# Designing a minibinder against an E2/UBC family protein

The target was E2/UBC family protein E from Actinomycetes.

Target sequence: MALADLQEALIAEGYAASITGDFVTFPYVVPVGAHAGTTVQIGLQAPDFPINPPGGVHVSPRLQHPGDSAHHASTLGPAWIYWSRPYPDWPQSARSASDYLAHLRKLFSQFVATAA

Starting binder sequence: SLSPDEKEAFKIIEDMKRRLEAGELIPTREFDKVIDDIFEKNPHLVETNPEFKRLLQEAYDLVYKQ

Structure prediction before any mutation:
């Protein structure tokens, strides 16, 4: 129910979302940040959607997360990495797929190609 | 040459960047909804236009670091 609701909402947003085990996965053209314009695969576990957001983002290919933490092994397999990045303002949002996609855009915006 | 929707996307981001540089606080929720609409109308712009990619990054840096 919750995972299928997220899948349907992502399809409505125009993503080719499918269910693999406990994940919704979809191809995603990175919209901003150093990887903008590239296509990655996004995986989301959402057992309590929309009450709770996904707990974080699974990404393939493996991208180094900016900062000093939040990289974890992904249960989707070795070609994936998990970013443990909570969405603390979720209760103040509309709790929609669109709100989570905005969070995802913000996360990708943190990749900087060069400082100099 | 840019489509009318692409020209509008540039104008919107340039205007928001100008407002942020002038010290206006733009709520992140408002910003996110504007970006949503731009990508709905222009799903491939960032793939095809390096100037838009740069402009969008500058706007994100201003909004989320204000």
């Amino acid at each position: 129910m919750a995972l299928a609701d997220l899948q349907e909402a992502l399809i409505a947003e125009g993503y080719a979302a499918s269910i693999t085990g406990d994940f919704v996965t979809f191809p995603y053209v990175v919209p901003v940040g150093a990887h903008a314009g590239t296509t990655v695969q996004i995986g989301l576990q959402a057992p309590d959607f929309p009450i709770n957001p996904p707990g974080g983002v699974h990404v393939s290919p493996r991208l180094q997360h900016p900062g000093d933490s939040a990289h974890h092994a992904s249960t989707l397999g070795p070609a994936w990495i998990y970013w443990s990045r909570p969405y603390p303002d979720w209760p103040q949002s509309a709790r929609s797929a669109s709100d989570y996609l905005a969070h995802l855009r913000k996360l990708f915006s943190q990749f900087v190609a060069t400082a100099a | 040459s840019l489509s009318p929707d692409e020209k509008e996307a540039f104008k919107i981001i340039e205007d928001m960047k100008r407002r942020l540089e002038a010290g206006e606080l733009i709520p992140t929720r408002e910003f996110d909804k504007v970006i949503d609409d731009i990508f709905e109308k222009n799903p491939h712009l960032v793939e095809t236009n390096p100037e838009f990619k740069r402009l969008l990054q500058e706007a994100y840096d201003l909004v989320y670091k204000q």

Every structure and change in binding described here was computed, and none was measured.

## Polar and nonpolar positions along the helices

In round 1 the binder was modified by E40R+K53R, and its predicted affinity rose. On helix 2, E40 had made no steady contact, whereas R40 formed a salt bridge with target E13 and a hydrogen bond to target S98. On helix 3, R53 lay against target A36 and G37 but lacked the lysine's hydrogen bond to the A36 backbone. Binder E47 also lost touch with target G37, and binder Q57 lost its bond to the backbone of target S109. Reversing the charge opposite E13 plausibly helped, although neither mutation was tested alone. This variant became the incumbent, the design against which the next was compared.

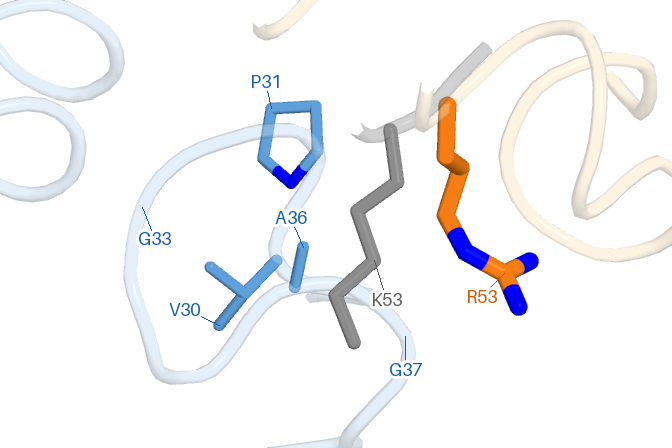
K53R beside target V30, P31, G33, A36 and G37, with the old side chain in gray, the new one in orange and the target's residues in blue. Each close-up shows one of several predicted models, with close polar atoms joined by dashes; a bond that most other predictions lack is treated as absent in the text.

With M16F+D32N+F39M, round 2 was expected to roughly match the incumbent as a binder. Position 16, on helix 1, made no steady contact as either residue. On helix 2, N32 rested on target A102 as the aspartate had. F39 had lain against target P31 and R105, but M39 only grazed P31, and binder R40 lost its bond to target S98. The mutations were not kept.

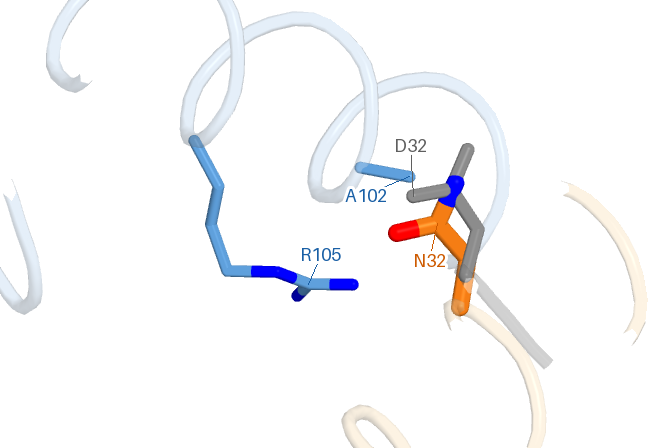
D32N beside target A102 and R105.

## The aromatic side chains and their neighbours

In round 3, the D36S+Y60K variant was predicted to bind far less tightly than the incumbent, and could not be placed reliably on the target. Both original residues had engaged target R105: D36 through a salt bridge from helix 2, and Y60 through a hydrogen bond from helix 3, where its ring also covered target V32, R105 and S109. Removing an acid and adding a positive charge near an arginine was probably unfavorable.

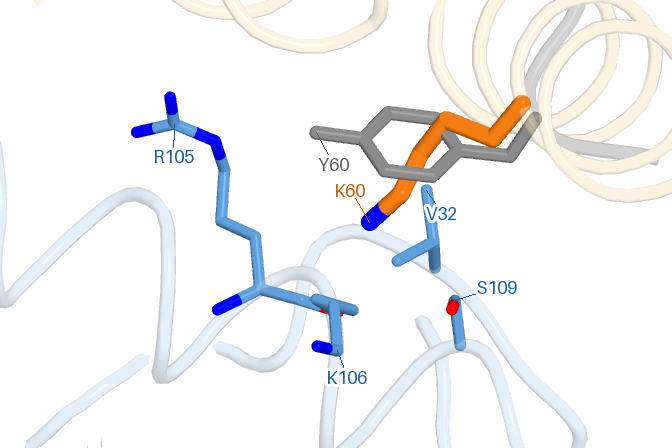
Y60K superimposed on the incumbent's pose, with target V32, R105, K106 and S109.

For Y64Q, in round 4, predicted binding moved sharply downward. The tyrosine, on helix 3, had leaned on target K106, while the glutamine instead formed a hydrogen bond to target S109. An aromatic ring can shelter the hydrocarbon stem of a lysine, and the new polar contact apparently did not compensate for losing it.

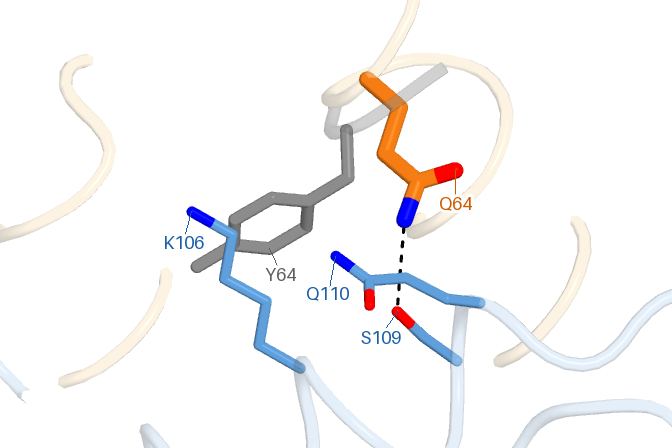
Y64Q beside target K106, S109 and Q110.

Round 5 introduced F39V+V46Y+L56A, and predicted affinity fell steeply, with no credible binding arrangement. F39 on helix 2, V46 in the loop and L56 on helix 3 had all touched target P31, with F39 also reaching target R105 and L56 reaching target V32. Shrinking two side chains while enlarging the third may have spoiled the fit around this nonpolar patch.

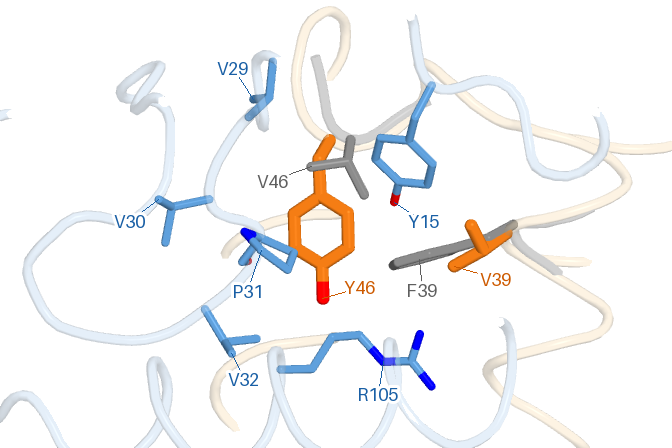
V46Y and F39V superimposed on the incumbent's pose, with target Y15, V29, V30, P31, V32 and R105.

## Helix 2 opposite A102 and R105

Against D32Q+R40K, in round 6, the incumbent was expected to be much the better binder. D32 had rested on target A102, and R40 had bonded to target E13 and S98. Glutamine is longer than aspartate, and lysine keeps arginine's charge with fewer hydrogen-bond donors. The variant's placement was too uncertain to show which mattered.

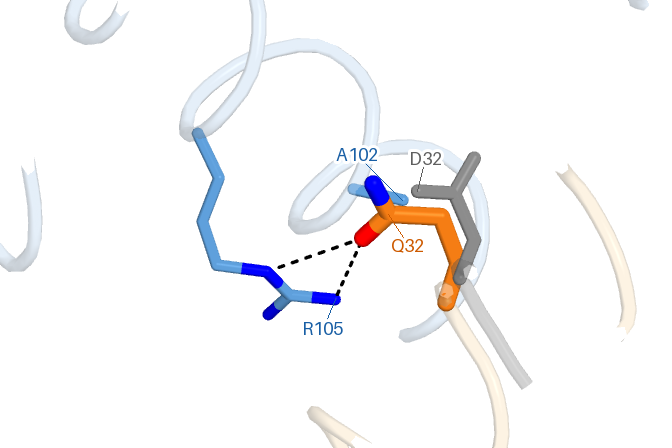
D32Q beside target A102 and R105.

The D36L+V46L+Y60E variant of round 7 formed a far weaker predicted complex, with no dependable geometry. Leucine could not reproduce the salt bridge from D36 to target R105, and the loop residue beside target P31 became larger. Glutamate at 60 offered a charge complementary to R105 but no ring to cover target V32. Any of these changes could have contributed.

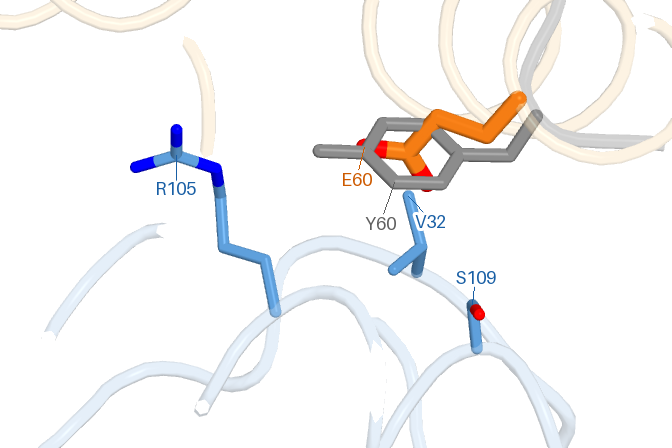
Y60E superimposed on the incumbent's pose, with target V32, R105 and S109.

Round 8 tested D32K alone, and the direction of predicted binding was steeply downward. The aspartate's contact with target A102 gave way to an unresolved binding mode. A long, positive side chain probably suited neither the space beside A102 nor the charge of nearby target R105.

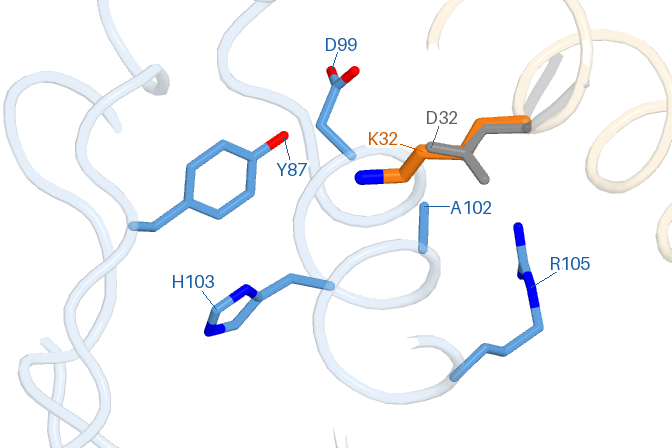
D32K superimposed on the incumbent's pose, with target Y87, D99, A102, H103 and R105.

In round 9 the same position was changed by D32P, and predicted affinity again dropped greatly. No trustworthy pose emerged. Proline lacks the backbone NH that helical hydrogen bonding requires, so it may have distorted helix 2 where it met target A102.

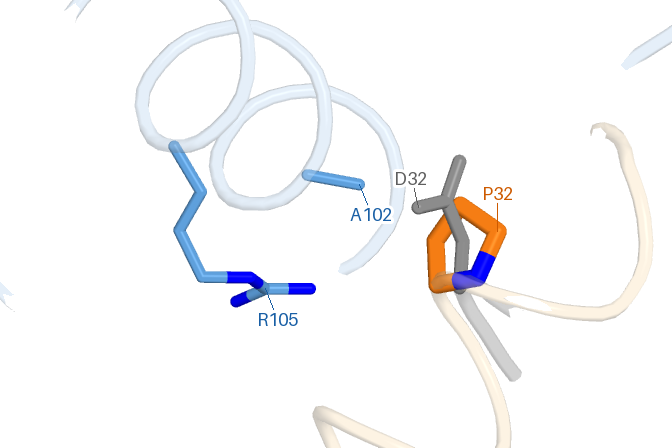
D32P beside target A102 and R105.

With D32N+D36N+F39M in place, round 10 was expected to outperform the incumbent. N32 kept the contact with target A102, and M39 only brushed target P31 and R105, where the phenylalanine had packed. N36 exchanged the salt bridge to R105 for a hydrogen bond, and also lay against target S98 and bonded to its backbone. An amide can both donate and accept hydrogen bonds, which suits a site between a backbone and an arginine.

The other two mutations had brought no gain in round 2, which pointed toward D36N, but the presence of M16F in that round left the comparison imperfect. All three were carried forward.

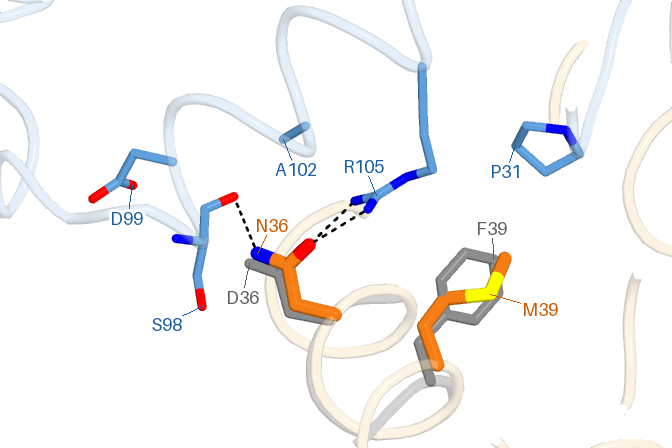
D36N and F39M beside target P31, S98, D99, A102 and R105.

## The two helices and the connecting loop

The N32Q+Y60V variant of round 11 was predicted to bind much less tightly than the new incumbent, and its position on the target was uncertain. Glutamine lengthened the side chain facing target A102. Valine lacked both the ring with which Y60 covered target V32 and S109 and the hydroxyl available to target R105. Either change could have been responsible.

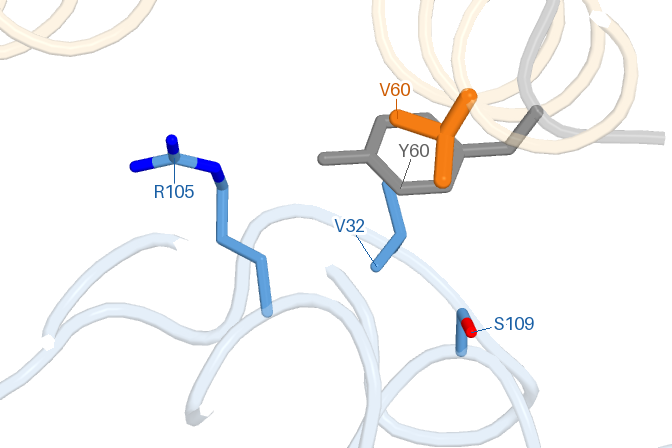
Y60V beside target V32, R105 and S109.

For E47A, in round 12, predicted binding showed no clear movement. This loop residue touched target V29 as either glutamate or alanine, suggesting that the contact depended little on the carboxylate. E47 was retained.

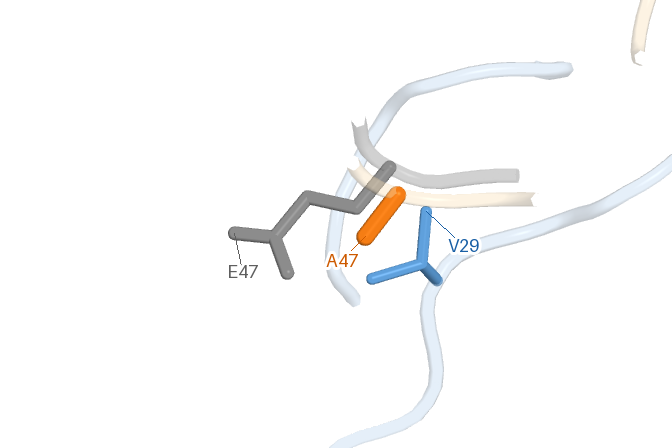
E47A beside target V29.

Round 13 modified the binder through N32P, and its predicted affinity fell heavily. The asparagine had sat against target A102, but the proline variant could not be positioned with confidence. As in round 9, a disturbed helix was the likely cause.

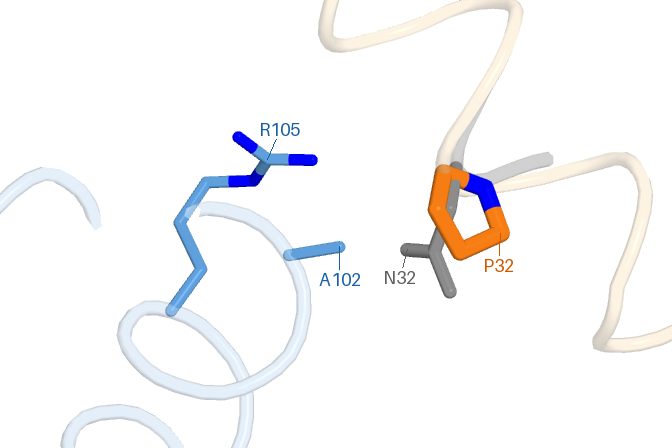
N32P superimposed on the incumbent's pose, with target A102 and R105.

Faced with I35T+M39R+Y60H in round 14, the incumbent was expected to remain the better binder. The pose shifted, and T35 on helix 2 scarcely reached target R105, against which the isoleucine had packed. R39 replaced the methionine's glancing contacts with a salt bridge and backbone hydrogen bond to target E13, and it lay against and bonded to target Y15. H60 preserved the contacts with target V32 and S109 and bonded to both R105 and S109.

Binder F31 and N32 gained contacts with R105, while binder N36 lost its bonds to R105 and the target S98 backbone, forming a different bond to S98. The new polar contacts may not have offset the weaker packing at 35 and the rearrangement at 36.

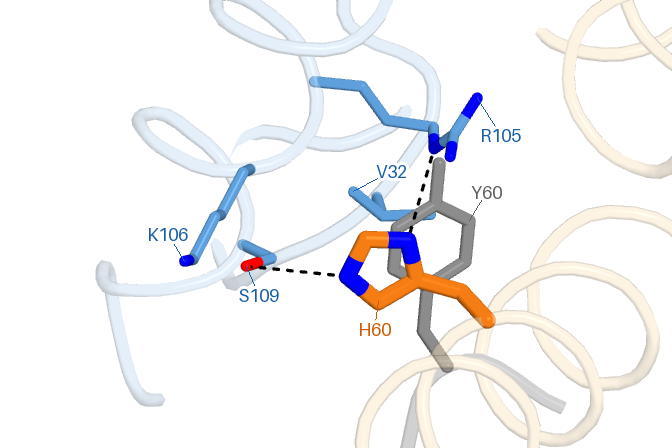
Y60H beside target V32, R105, K106 and S109.

## The middle of helix 2

In round 15, the I35L variant formed a tighter predicted complex than the incumbent. Both isomers lay against target R105, so the visible differences were elsewhere. Binder N32 gained hydrogen bonds to R105, including one involving backbone, and binder N36 traded its packing against target S98 for a further bond to it. Binder R40 lost its salt bridge with target E13 and its bond to S98, though it still touched E13. Leucine, which favors helices more than isoleucine does, may have seated this segment better around R105. I35L was carried forward.

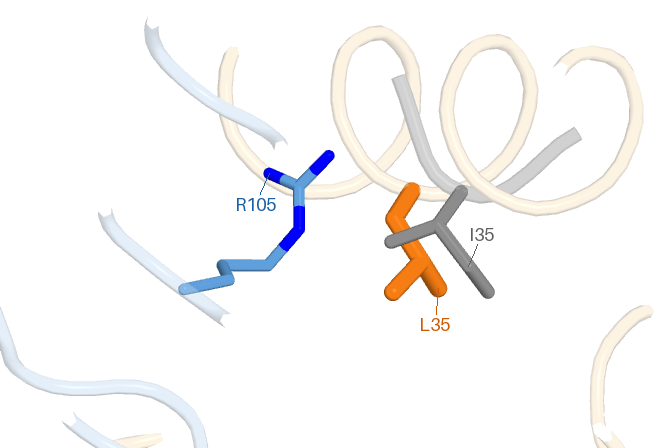
I35L beside target R105.

Round 16 combined L35N+N36P+E47Y, and predicted binding went sharply downward, leaving no convincing pose. The mutations replaced the nonpolar side chain against target R105, removed the amide that bonded to target S98 and R105, and put a bulky ring beside target V29. Proline may also have bent helix 2, but the effects could not be separated.

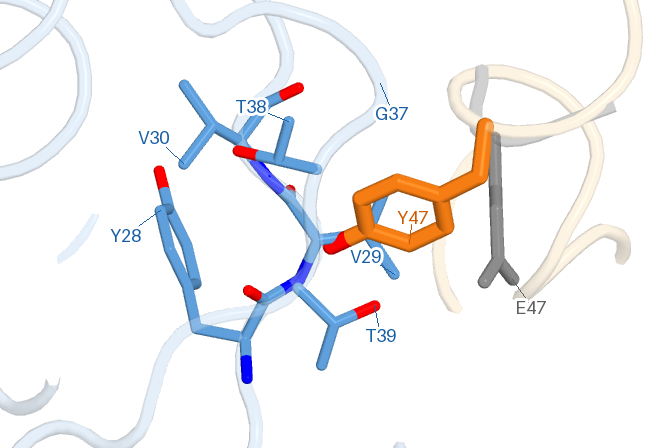
E47Y superimposed on the incumbent's pose, with target Y28, V29, V30, G37, T38 and T39.

In round 17 the binder received N36L+R40G+E47L, and its predicted affinity declined greatly. It adopted a different pose altogether. L36 met target P61 instead of S98, L101 and R105, and G40 skimmed target T39 instead of touching E13. L47 left target V29 for T25, F26, P27, Q41 and W80. Without polar side chains at 36 and 40, helix 2 may have lost what held it at its original site.

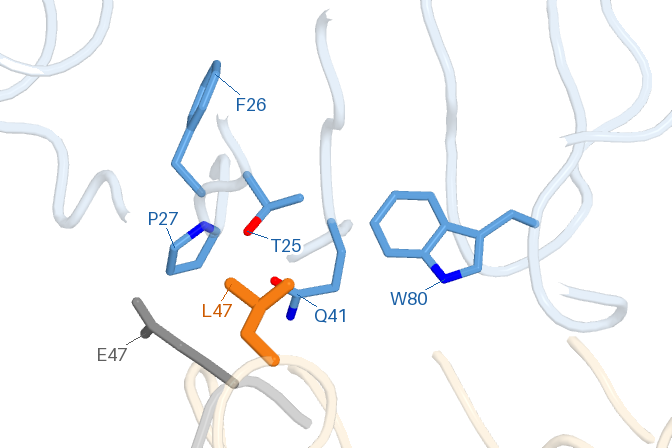
E47L beside target T25, F26, P27, Q41 and W80, with the incumbent superimposed on the variant's pose.

With L35I+R40S, round 18 was expected to leave the incumbent by far the better binder. I35 still lay against target R105, and S40 formed a hydrogen bond to target E13, which the arginine had only touched. The pose shifted, however, and binder N32 and N36 lost the bonds gained in round 15, while binder N36, M39 and R53 picked up contacts with target S98, P31 and G37, respectively. Because the predicted loss exceeded the earlier gain from I35L, shortening R40 probably contributed too.

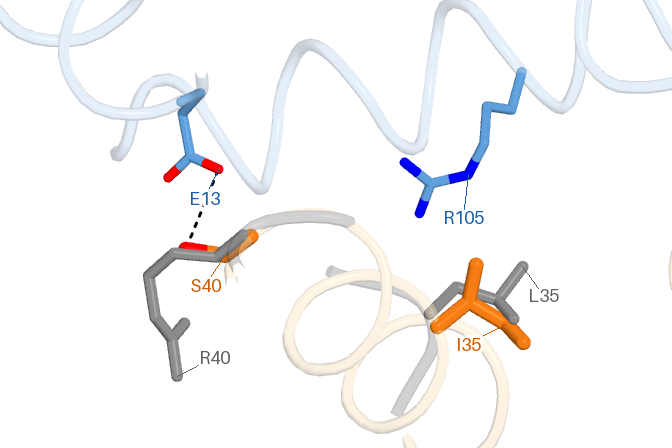
R40S and L35I beside target E13 and R105, with the incumbent superimposed on the variant's pose.

## The assembled interface

The best design was that of round 15, carrying D32N+I35L+D36N+F39M+E40R+K53R. It was predicted to bind far more tightly than the starting binder, with a confidently modelled interface.

Final binder sequence: SLSPDEKEAFKIIEDMKRRLEAGELIPTREFNKVLNDIMRKNPHLVETNPEFRRLLQEAYDLVYKQ

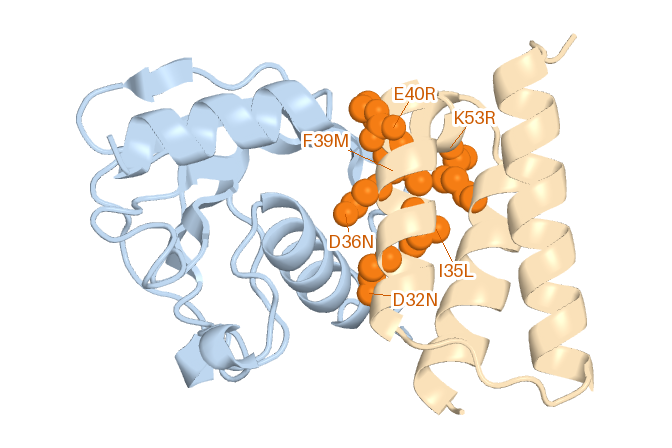
The final complex, with the target in pale blue, the binder in pale orange and the side chains that differ from the start as orange spheres.

The predictions favored a helix 2 fitted closely around target R105. This meant a short polar residue at binder position 32 beside target A102, leucine at 35 against R105, and asparagine at 36 bonding to both R105 and target S98. Arginine was favored at 40, opposite target E13, even without a lasting salt bridge. Binder R29, never mutated, paired with target D99.

The target's V29, P31 and V32 were met by nonpolar side chains at binder V46, L56 and Y60, while binder R53 touched target A36 and binder Q57 bonded to the backbone of target G33. Tyrosine was preferred at 60, although it was only ever replaced alongside other mutations. It was also preferred to glutamine at 64, despite making no steady contact in the final model. Position 47 tolerated alanine, and position 39 tolerated methionine in combination with other changes.

The clearest things to avoid were proline or lysine at 32 and glutamine at 64, each of which alone greatly weakened predicted binding. Combinations that put glutamine at 32, put serine, leucine or proline at 36, shortened R40 or removed the ring at 60 were also strongly disfavored.